# Changing a nanobody against a Listeria DUF1033 protein

The surface this nanobody covers on its target, a DUF1033 family protein from Listeria innocua, is built largely of loops, with aromatic side chains lying beside charged ones. Every structure and binding outcome here is computed, and none has been measured.

Target sequence: MTKWNVYLTKGEYEPWWFFEEWETSIQADFTFSEKEAAFAKYQELAEGLLRNYPNHQTKKDCLLAAWNEEEVEYCEDCEDDIQTFHGLILFFNGEVYQPTSEEKETIFKNVLTFA

Starting nanobody: EVQLLESGGGLVQPGGSLRLSCAASGRTISSLVMAWFRQAPGKERELVSEINALNLTFYADSVKGRFTISRDNSKNTLYLQMNSLKPEDTAVYYCNAVEPKHGRLFEYWGQGTLVTVSS

Numbering runs sequentially along each chain, without an antibody scheme. Changes are always in the binder, and each mutant is compared with its parent, the best design so far. The first parent is the starting nanobody.

## Mutant 1

Q: Would the binder be predicted to bind better or worse with isoleucine in place of Val33 (CDR1) and serine in place of Leu54 (CDR2)?

A: Worse, apparently. Ile33 lies against the target's Trp17 and Phe19, as valine does. The small, polar Ser54 only grazes the target's Phe18 and Trp22, where leucine makes hydrophobic contact. Either change could be responsible, and the parent stays.

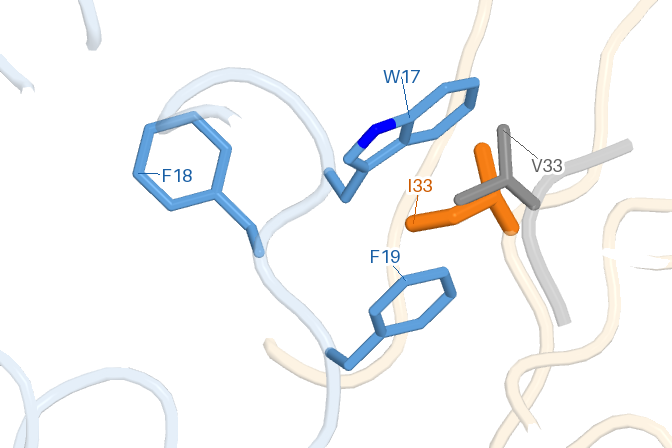
Isoleucine (orange) in place of Val33 (gray), with the target's Trp17, Phe18 and Phe19 (blue). Dashes in these pictures mark polar contacts in a single prediction; the description keeps to bonds found in a majority of the models.

## Mutant 2

Q: Is histidine in place of Phe58 (CDR2), with arginine in place of Leu105 (CDR3), expected to be affinity-enhancing or affinity-reducing?

A: Expected to be reducing. His58 keeps the contact with the target's Lys60. Arg105 retains leucine's target neighbours, Tyr13, Trp17 and Phe19, and adds a salt bridge to the target's Glu14, while binder Ser31 loses the target's Glu20. Placing a charge among aromatic rings may cost more than the bridge repays.

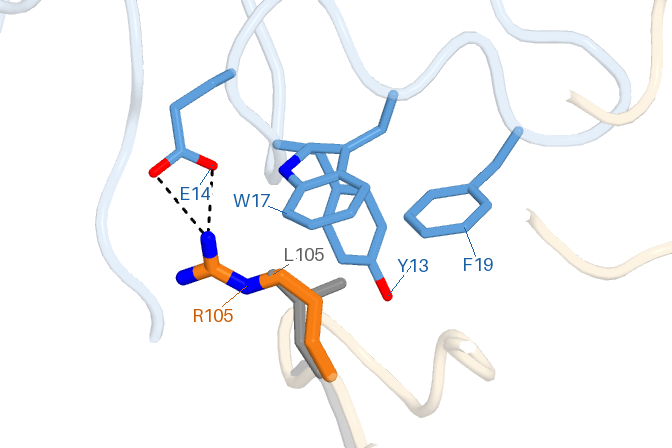
Arginine in place of Leu105, with the target's Tyr13, Glu14, Trp17 and Phe19.

## Mutant 3

Q: Would lysine in place of Leu54 and isoleucine in place of Phe58 leave the binder's predicted binding any different from the parent's?

A: No, essentially no different. Lys54 gives up the target's Phe18 but keeps its Trp22 and forms a salt bridge with its Glu23. Ile58 leaves the target's Lys60 and just brushes its Lys59. Gains and losses may cancel, and neither change is kept.

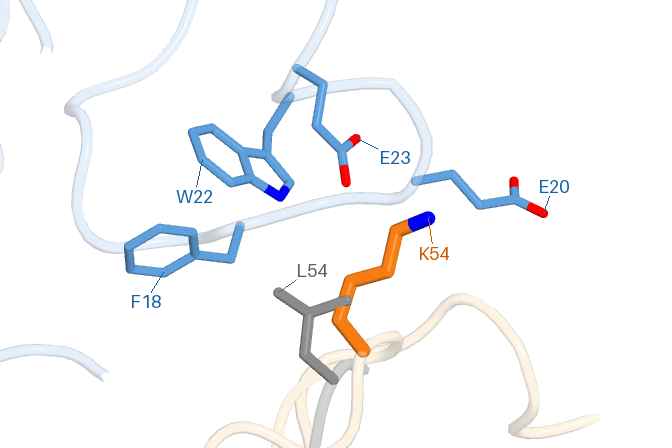
Lysine in place of Leu54, with the target's Phe18, Glu20, Trp22 and Glu23.

## Mutant 4

Q: Would predicted binding be better or worse with arginine in place of Phe58 and isoleucine in place of Pro100 (CDR3)?

A: Much worse. The mutant cannot be placed reliably on the target, so its contacts are unknown. In the parent, Phe58 meets the target's Lys60, which could repel an arginine. Pro100 rests on the target's Tyr13 and Phe19, and its rigid ring may also shape CDR3.

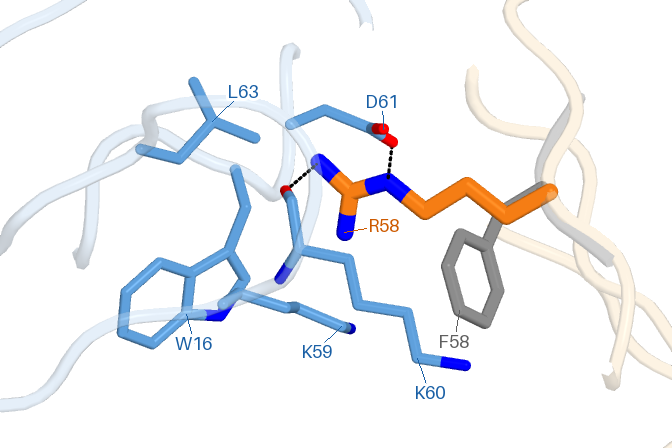
Arginine in place of Phe58, with the target's Trp16, Lys59, Lys60 and Asp61.

## Mutant 5

Q: Is asparagine in place of Thr57 (CDR2), with proline in place of Val98 (CDR3), expected to enhance or reduce affinity?

A: Expected to do neither. Thr57 has no lasting target contact, whereas Asn57 makes a backbone hydrogen bond with the target's Lys60. Pro98 trades valine's firm contact with the target's Trp17 for glancing ones with that ring and Phe19. Binder His102 gains the target's Cys75. These shifts may offset each other, and the parent stays.

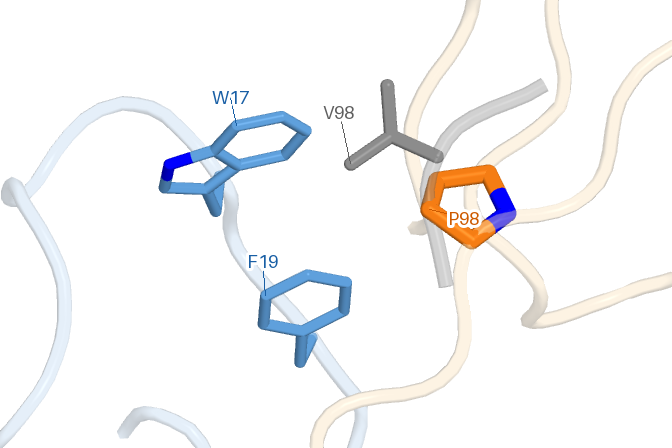
Proline in place of Val98, with the target's Trp17 and Phe19.

## Mutant 6

Q: With phenylalanine in place of Leu54 and asparagine in place of Gly103 (CDR3), would the binder be expected to bind any differently?

A: Yes, more weakly. Phe54 keeps the target's Trp22 and exchanges its Phe18 for Glu20, which binder Ser31 loses. Asn103 reaches the target's Ile82 but lacks glycine's backbone hydrogen bonds to the target's Glu12 and Tyr13, a plausible cause of the decline. The binder's Asp61 also gains a salt bridge to the target's Lys104 while approaching the like charge of the target's own Asp61.

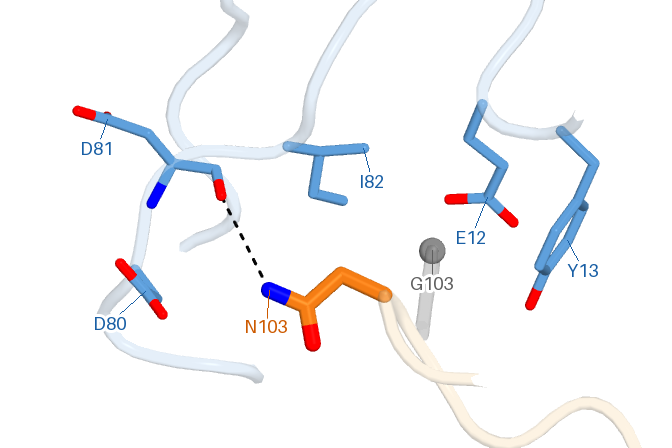
Asparagine in place of Gly103, with the target's Glu12, Tyr13 and Ile82.

## Mutant 7

Q: Would the binder be predicted to bind better or worse with isoleucine in place of both Asn52 (CDR2) and Gly103?

A: Far worse, with no dependable model of the complex. Asn52 only skims the target's Trp17 and Phe18 in the parent, whereas Gly103 holds its backbone against the target's Glu12 and Tyr13. A branched side chain may prevent that close approach, though position 52 could contribute too.

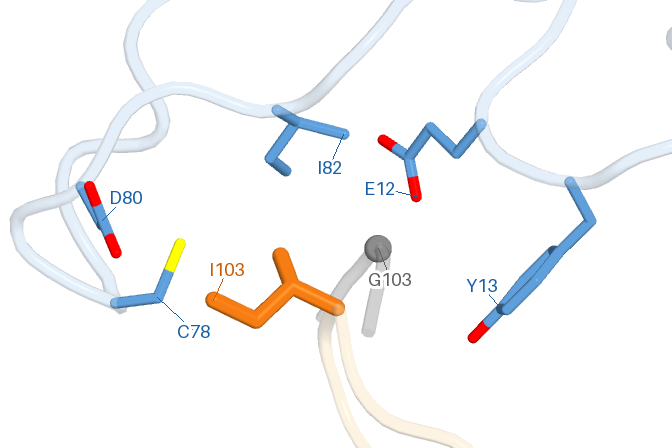
Isoleucine in place of Gly103, with the target's Glu12, Tyr13, Asp80 and Ile82.

## Mutant 8

Q: Is glycine in place of Leu54, with isoleucine in place of Phe58, expected to be affinity-enhancing or affinity-reducing?

A: Expected to be neither. Gly54 loses leucine's hold on the target's Phe18 and Trp22, Ile58 only grazes the target's Lys60 and Gln98, and binder Ser31 leaves the target's Glu20. The contacts do not explain why this costs so little, but Leu54 appears dispensable. The parent stays.

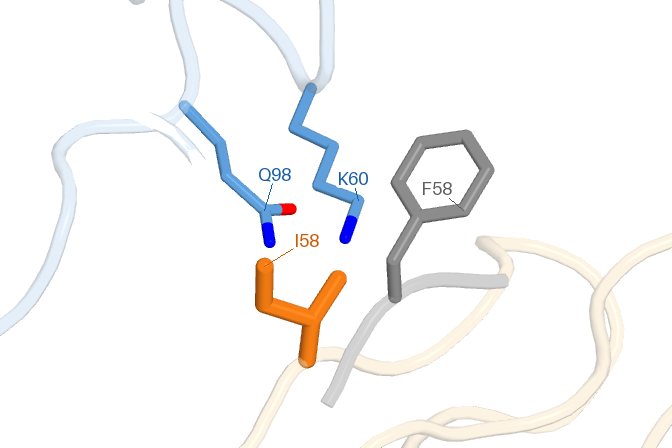
Isoleucine in place of Phe58, with the target's Lys60 and Gln98.

## Mutant 9

Q: Would glycine in place of Val98 and leucine in place of Arg104 (CDR3) make any difference to predicted binding?

A: Yes, it is weaker, and the mutant's position on the target is uncertain. In the parent, Val98 meets the target's Trp17, while Arg104 makes a backbone hydrogen bond to the target's Tyr13 and a salt bridge to its Asp80. Glycine offers no side chain for packing and leucine cannot pair with a carboxylate, so either could matter.

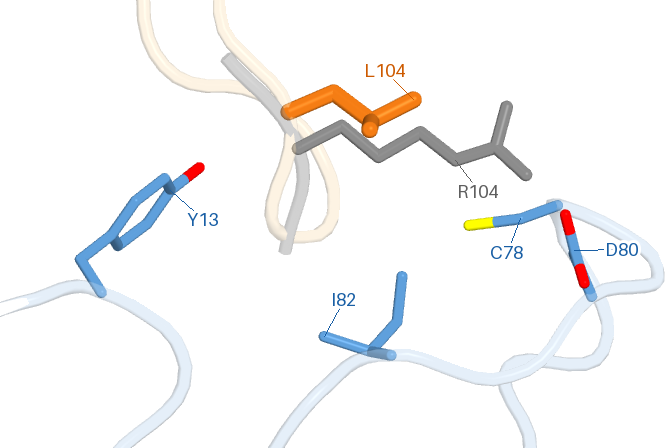
Leucine in place of Arg104, with the target's Tyr13, Cys78, Asp80 and Ile82.

## Mutant 10

Q: Would predicted binding be better or worse with glutamine in place of Phe58 and histidine in place of Arg104?

A: Neither, it should be similar. Gln58 only brushes the target's Lys59 and Lys60. His104 keeps the backbone bond to the target's Tyr13, hydrogen bonds to its Asp80 and nestles against its Cys78 and Ile82. Binder His102 gains the target's Cys75, and binder Leu56 loses the target's Phe18. A hydrogen bond can apparently stand in for the salt bridge, but the parent stays.

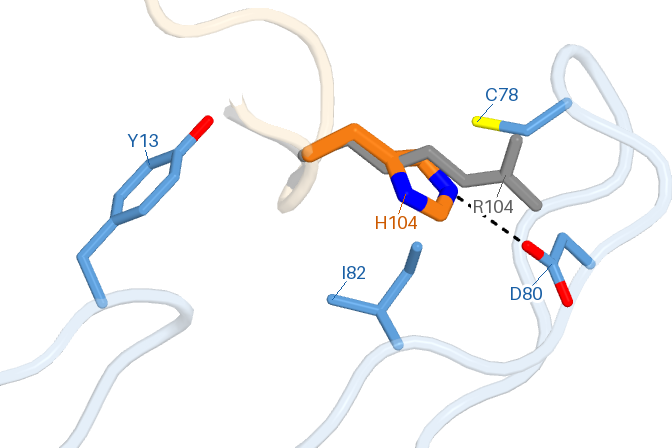
Histidine in place of Arg104, with the target's Tyr13, Cys78, Asp80 and Ile82.

## Mutant 11

Q: Is methionine in place of Val33, with threonine in place of Asn52, expected to raise or lower affinity?

A: Expected to do neither. Met33 keeps valine's contact with the target's Trp17 but loses its Phe19. Thr52 skims the target's Trp16 and Trp17, remaining as marginal as asparagine. Flexible methionine seems tolerated beside the tryptophan, though neither change is kept.

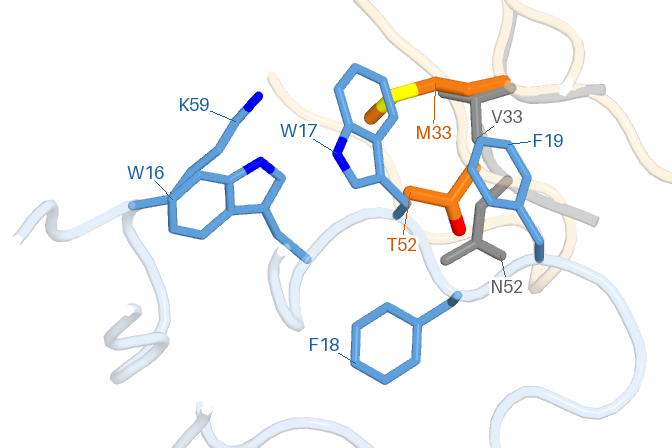
Methionine in place of Val33 and threonine in place of Asn52, with the target's Trp16, Trp17, Phe18 and Phe19.

## Mutant 12

Q: With isoleucine in place of Phe58 and serine in place of Lys101 (CDR3), would the binder be expected to bind any differently from the parent?

A: Yes, more strongly. Ile58 lies against the target's Lys60, as phenylalanine does, and Ser101 preserves the backbone hydrogen bond to the target's Tyr13, which needs no lysine side chain. Binder Ser31 and Leu56 lose the target's Glu20 and Phe18, respectively, so the contacts do not explain the gain. Both changes are carried into the new parent.

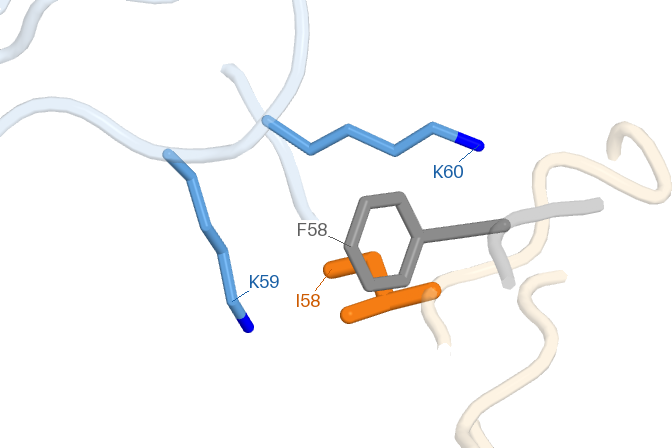
Isoleucine in place of Phe58, with the target's Lys59 and Lys60.

## Mutant 13

Q: Would the binder be predicted to bind better or worse with valine in place of Leu54 and tyrosine in place of Ile58?

A: Better. Val54 meets the target's Trp22, whereas this parent's leucine meets its Phe18. Tyr58 keeps the target's Lys60, and an aromatic ring suits lysine's long, positively tipped chain. Binder Ala53 and Leu56 gain the target's Phe19 and Phe18, and binder Glu50 moves its salt bridge from the target's Lys59 to Lys60. Binder Asn52 and Thr57 lose hydrogen bonds to the target's Trp16 and Lys60. CDR2 may sit more snugly overall, and both changes pass into the new parent.

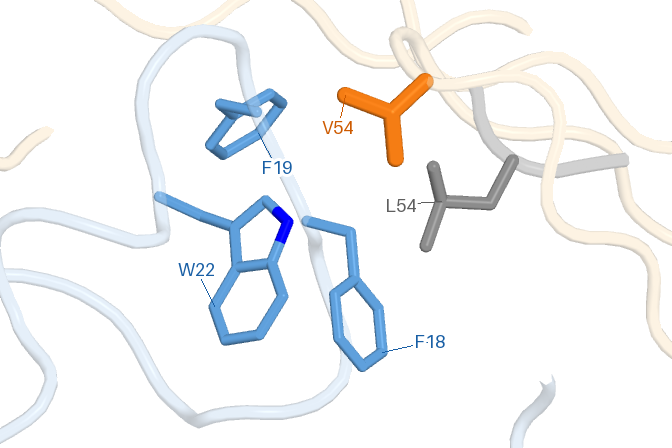
Valine in place of Leu54, with the target's Phe18, Phe19 and Trp22.

## Mutant 14

Q: Is alanine in place of Thr57, with tryptophan in place of Tyr58, expected to be affinity-enhancing or affinity-reducing?

A: Expected to be reducing. Ala57 loses threonine's faint contact with the target's Gln98, and Trp58 still lies against the target's Lys60. These small differences leave the decline unexplained, although the larger ring may fit less well.

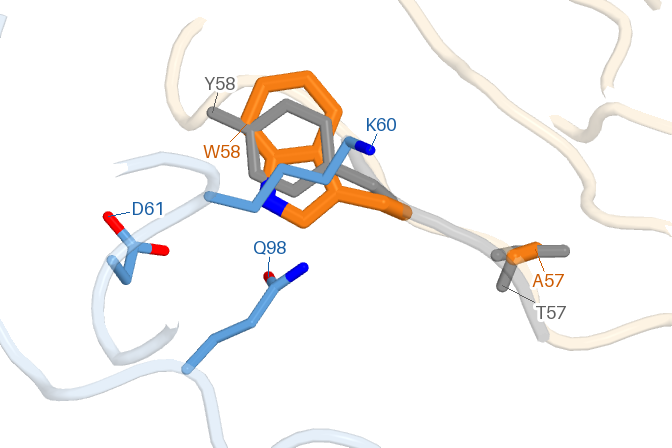
Tryptophan in place of Tyr58 and alanine in place of Thr57, with the target's Lys60, Asp61 and Gln98.

## Mutant 15

Q: Would isoleucine in place of Leu56 (CDR2) and leucine in place of Gly103 alter predicted binding?

A: Yes, it is far weaker. Ile56 keeps the target's Phe18 but loses its Phe91 and Glu95. Leu103 presses on the target's Asp80 and forfeits the backbone bonds to its Glu12 and Tyr13. Binder Arg104 loses its hold on the target's Tyr13 and Asp80, while binder His102 gains the target's Glu12 and Ile82. A side chain at 103 may be displacing this stretch of CDR3.

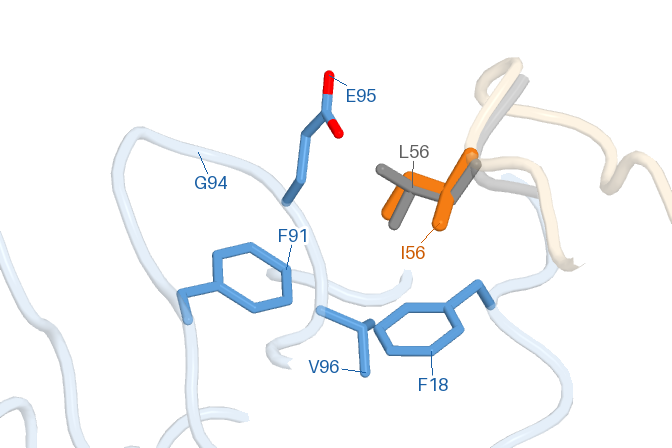
Isoleucine in place of Leu56, with the target's Phe18, Phe91 and Glu95.

## Mutant 16

Q: Would predicted binding be better or worse with isoleucine in place of Val33 and phenylalanine in place of Leu56?

A: Much worse. Ile33 retains the target's Trp17 and Phe19, and Phe56 keeps the target's Phe18 and Phe91 but loses its Glu95. The contacts hardly account for so large a drop. Shape may matter, since Ile33 also accompanies the decline in mutant 1 and mutant 15 also replaces Leu56.

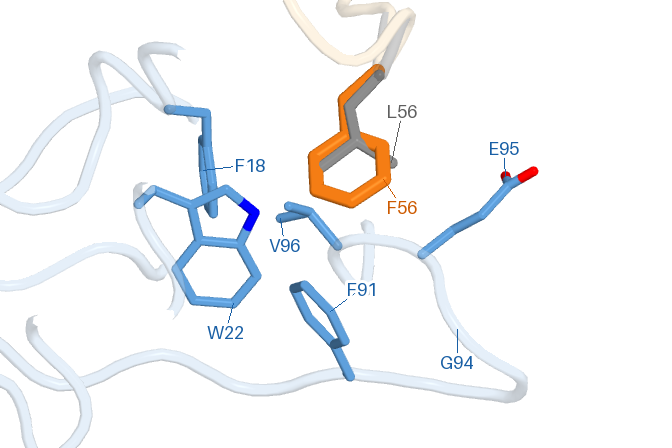
Phenylalanine in place of Leu56, with the target's Phe18, Trp22, Phe91 and Glu95.

## The final design

The best design is mutant 13, with valine in place of Leu54, tyrosine in place of Phe58 and serine in place of Lys101. It is predicted to bind far better than the starting nanobody, with moderate confidence in the modelled interface.

Final sequence: EVQLLESGGGLVQPGGSLRLSCAASGRTISSLVMAWFRQAPGKERELVSEINAVNLTYYADSVKGRFTISRDNSKNTLYLQMNSLKPEDTAVYYCNAVEPSHGRLFEYWGQGTLVTVSS

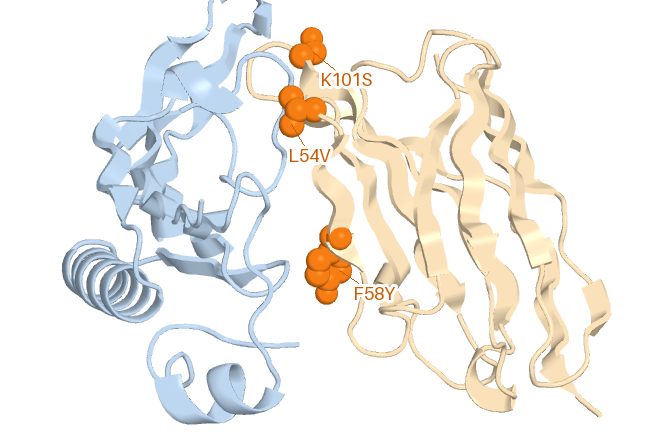
The final complex, with the target pale blue, the binder pale orange and side chains that differ from the start as orange spheres.

## What this target wants

Since every mutant combines changes, preferences at single positions are inferences. The predictions favor compact hydrophobic side chains on the target's aromatic surface: binder Val33, Val98, Pro100 and Leu105 over its Tyr13, Trp17 and Phe19, and binder Leu56 against its Phe18 and Phe91. Position 54 is more forgiving, with valine beside the target's Trp22 in the best design.

In CDR3, they favor backbone hydrogen bonds from Ser101, Gly103 and Arg104 to the target's Tyr13, with arginine or histidine at 104 to engage the target's Asp80. The target's Lys60 is well served by the binder's acidic Glu50 and aromatic Tyr58.

Above all, the predictions argue against replacing Gly103, since every such mutant fares worse. They also suggest caution with isoleucine at 33 or 100, isoleucine or phenylalanine at 56, arginine at 58 or 105, and leucine at 104.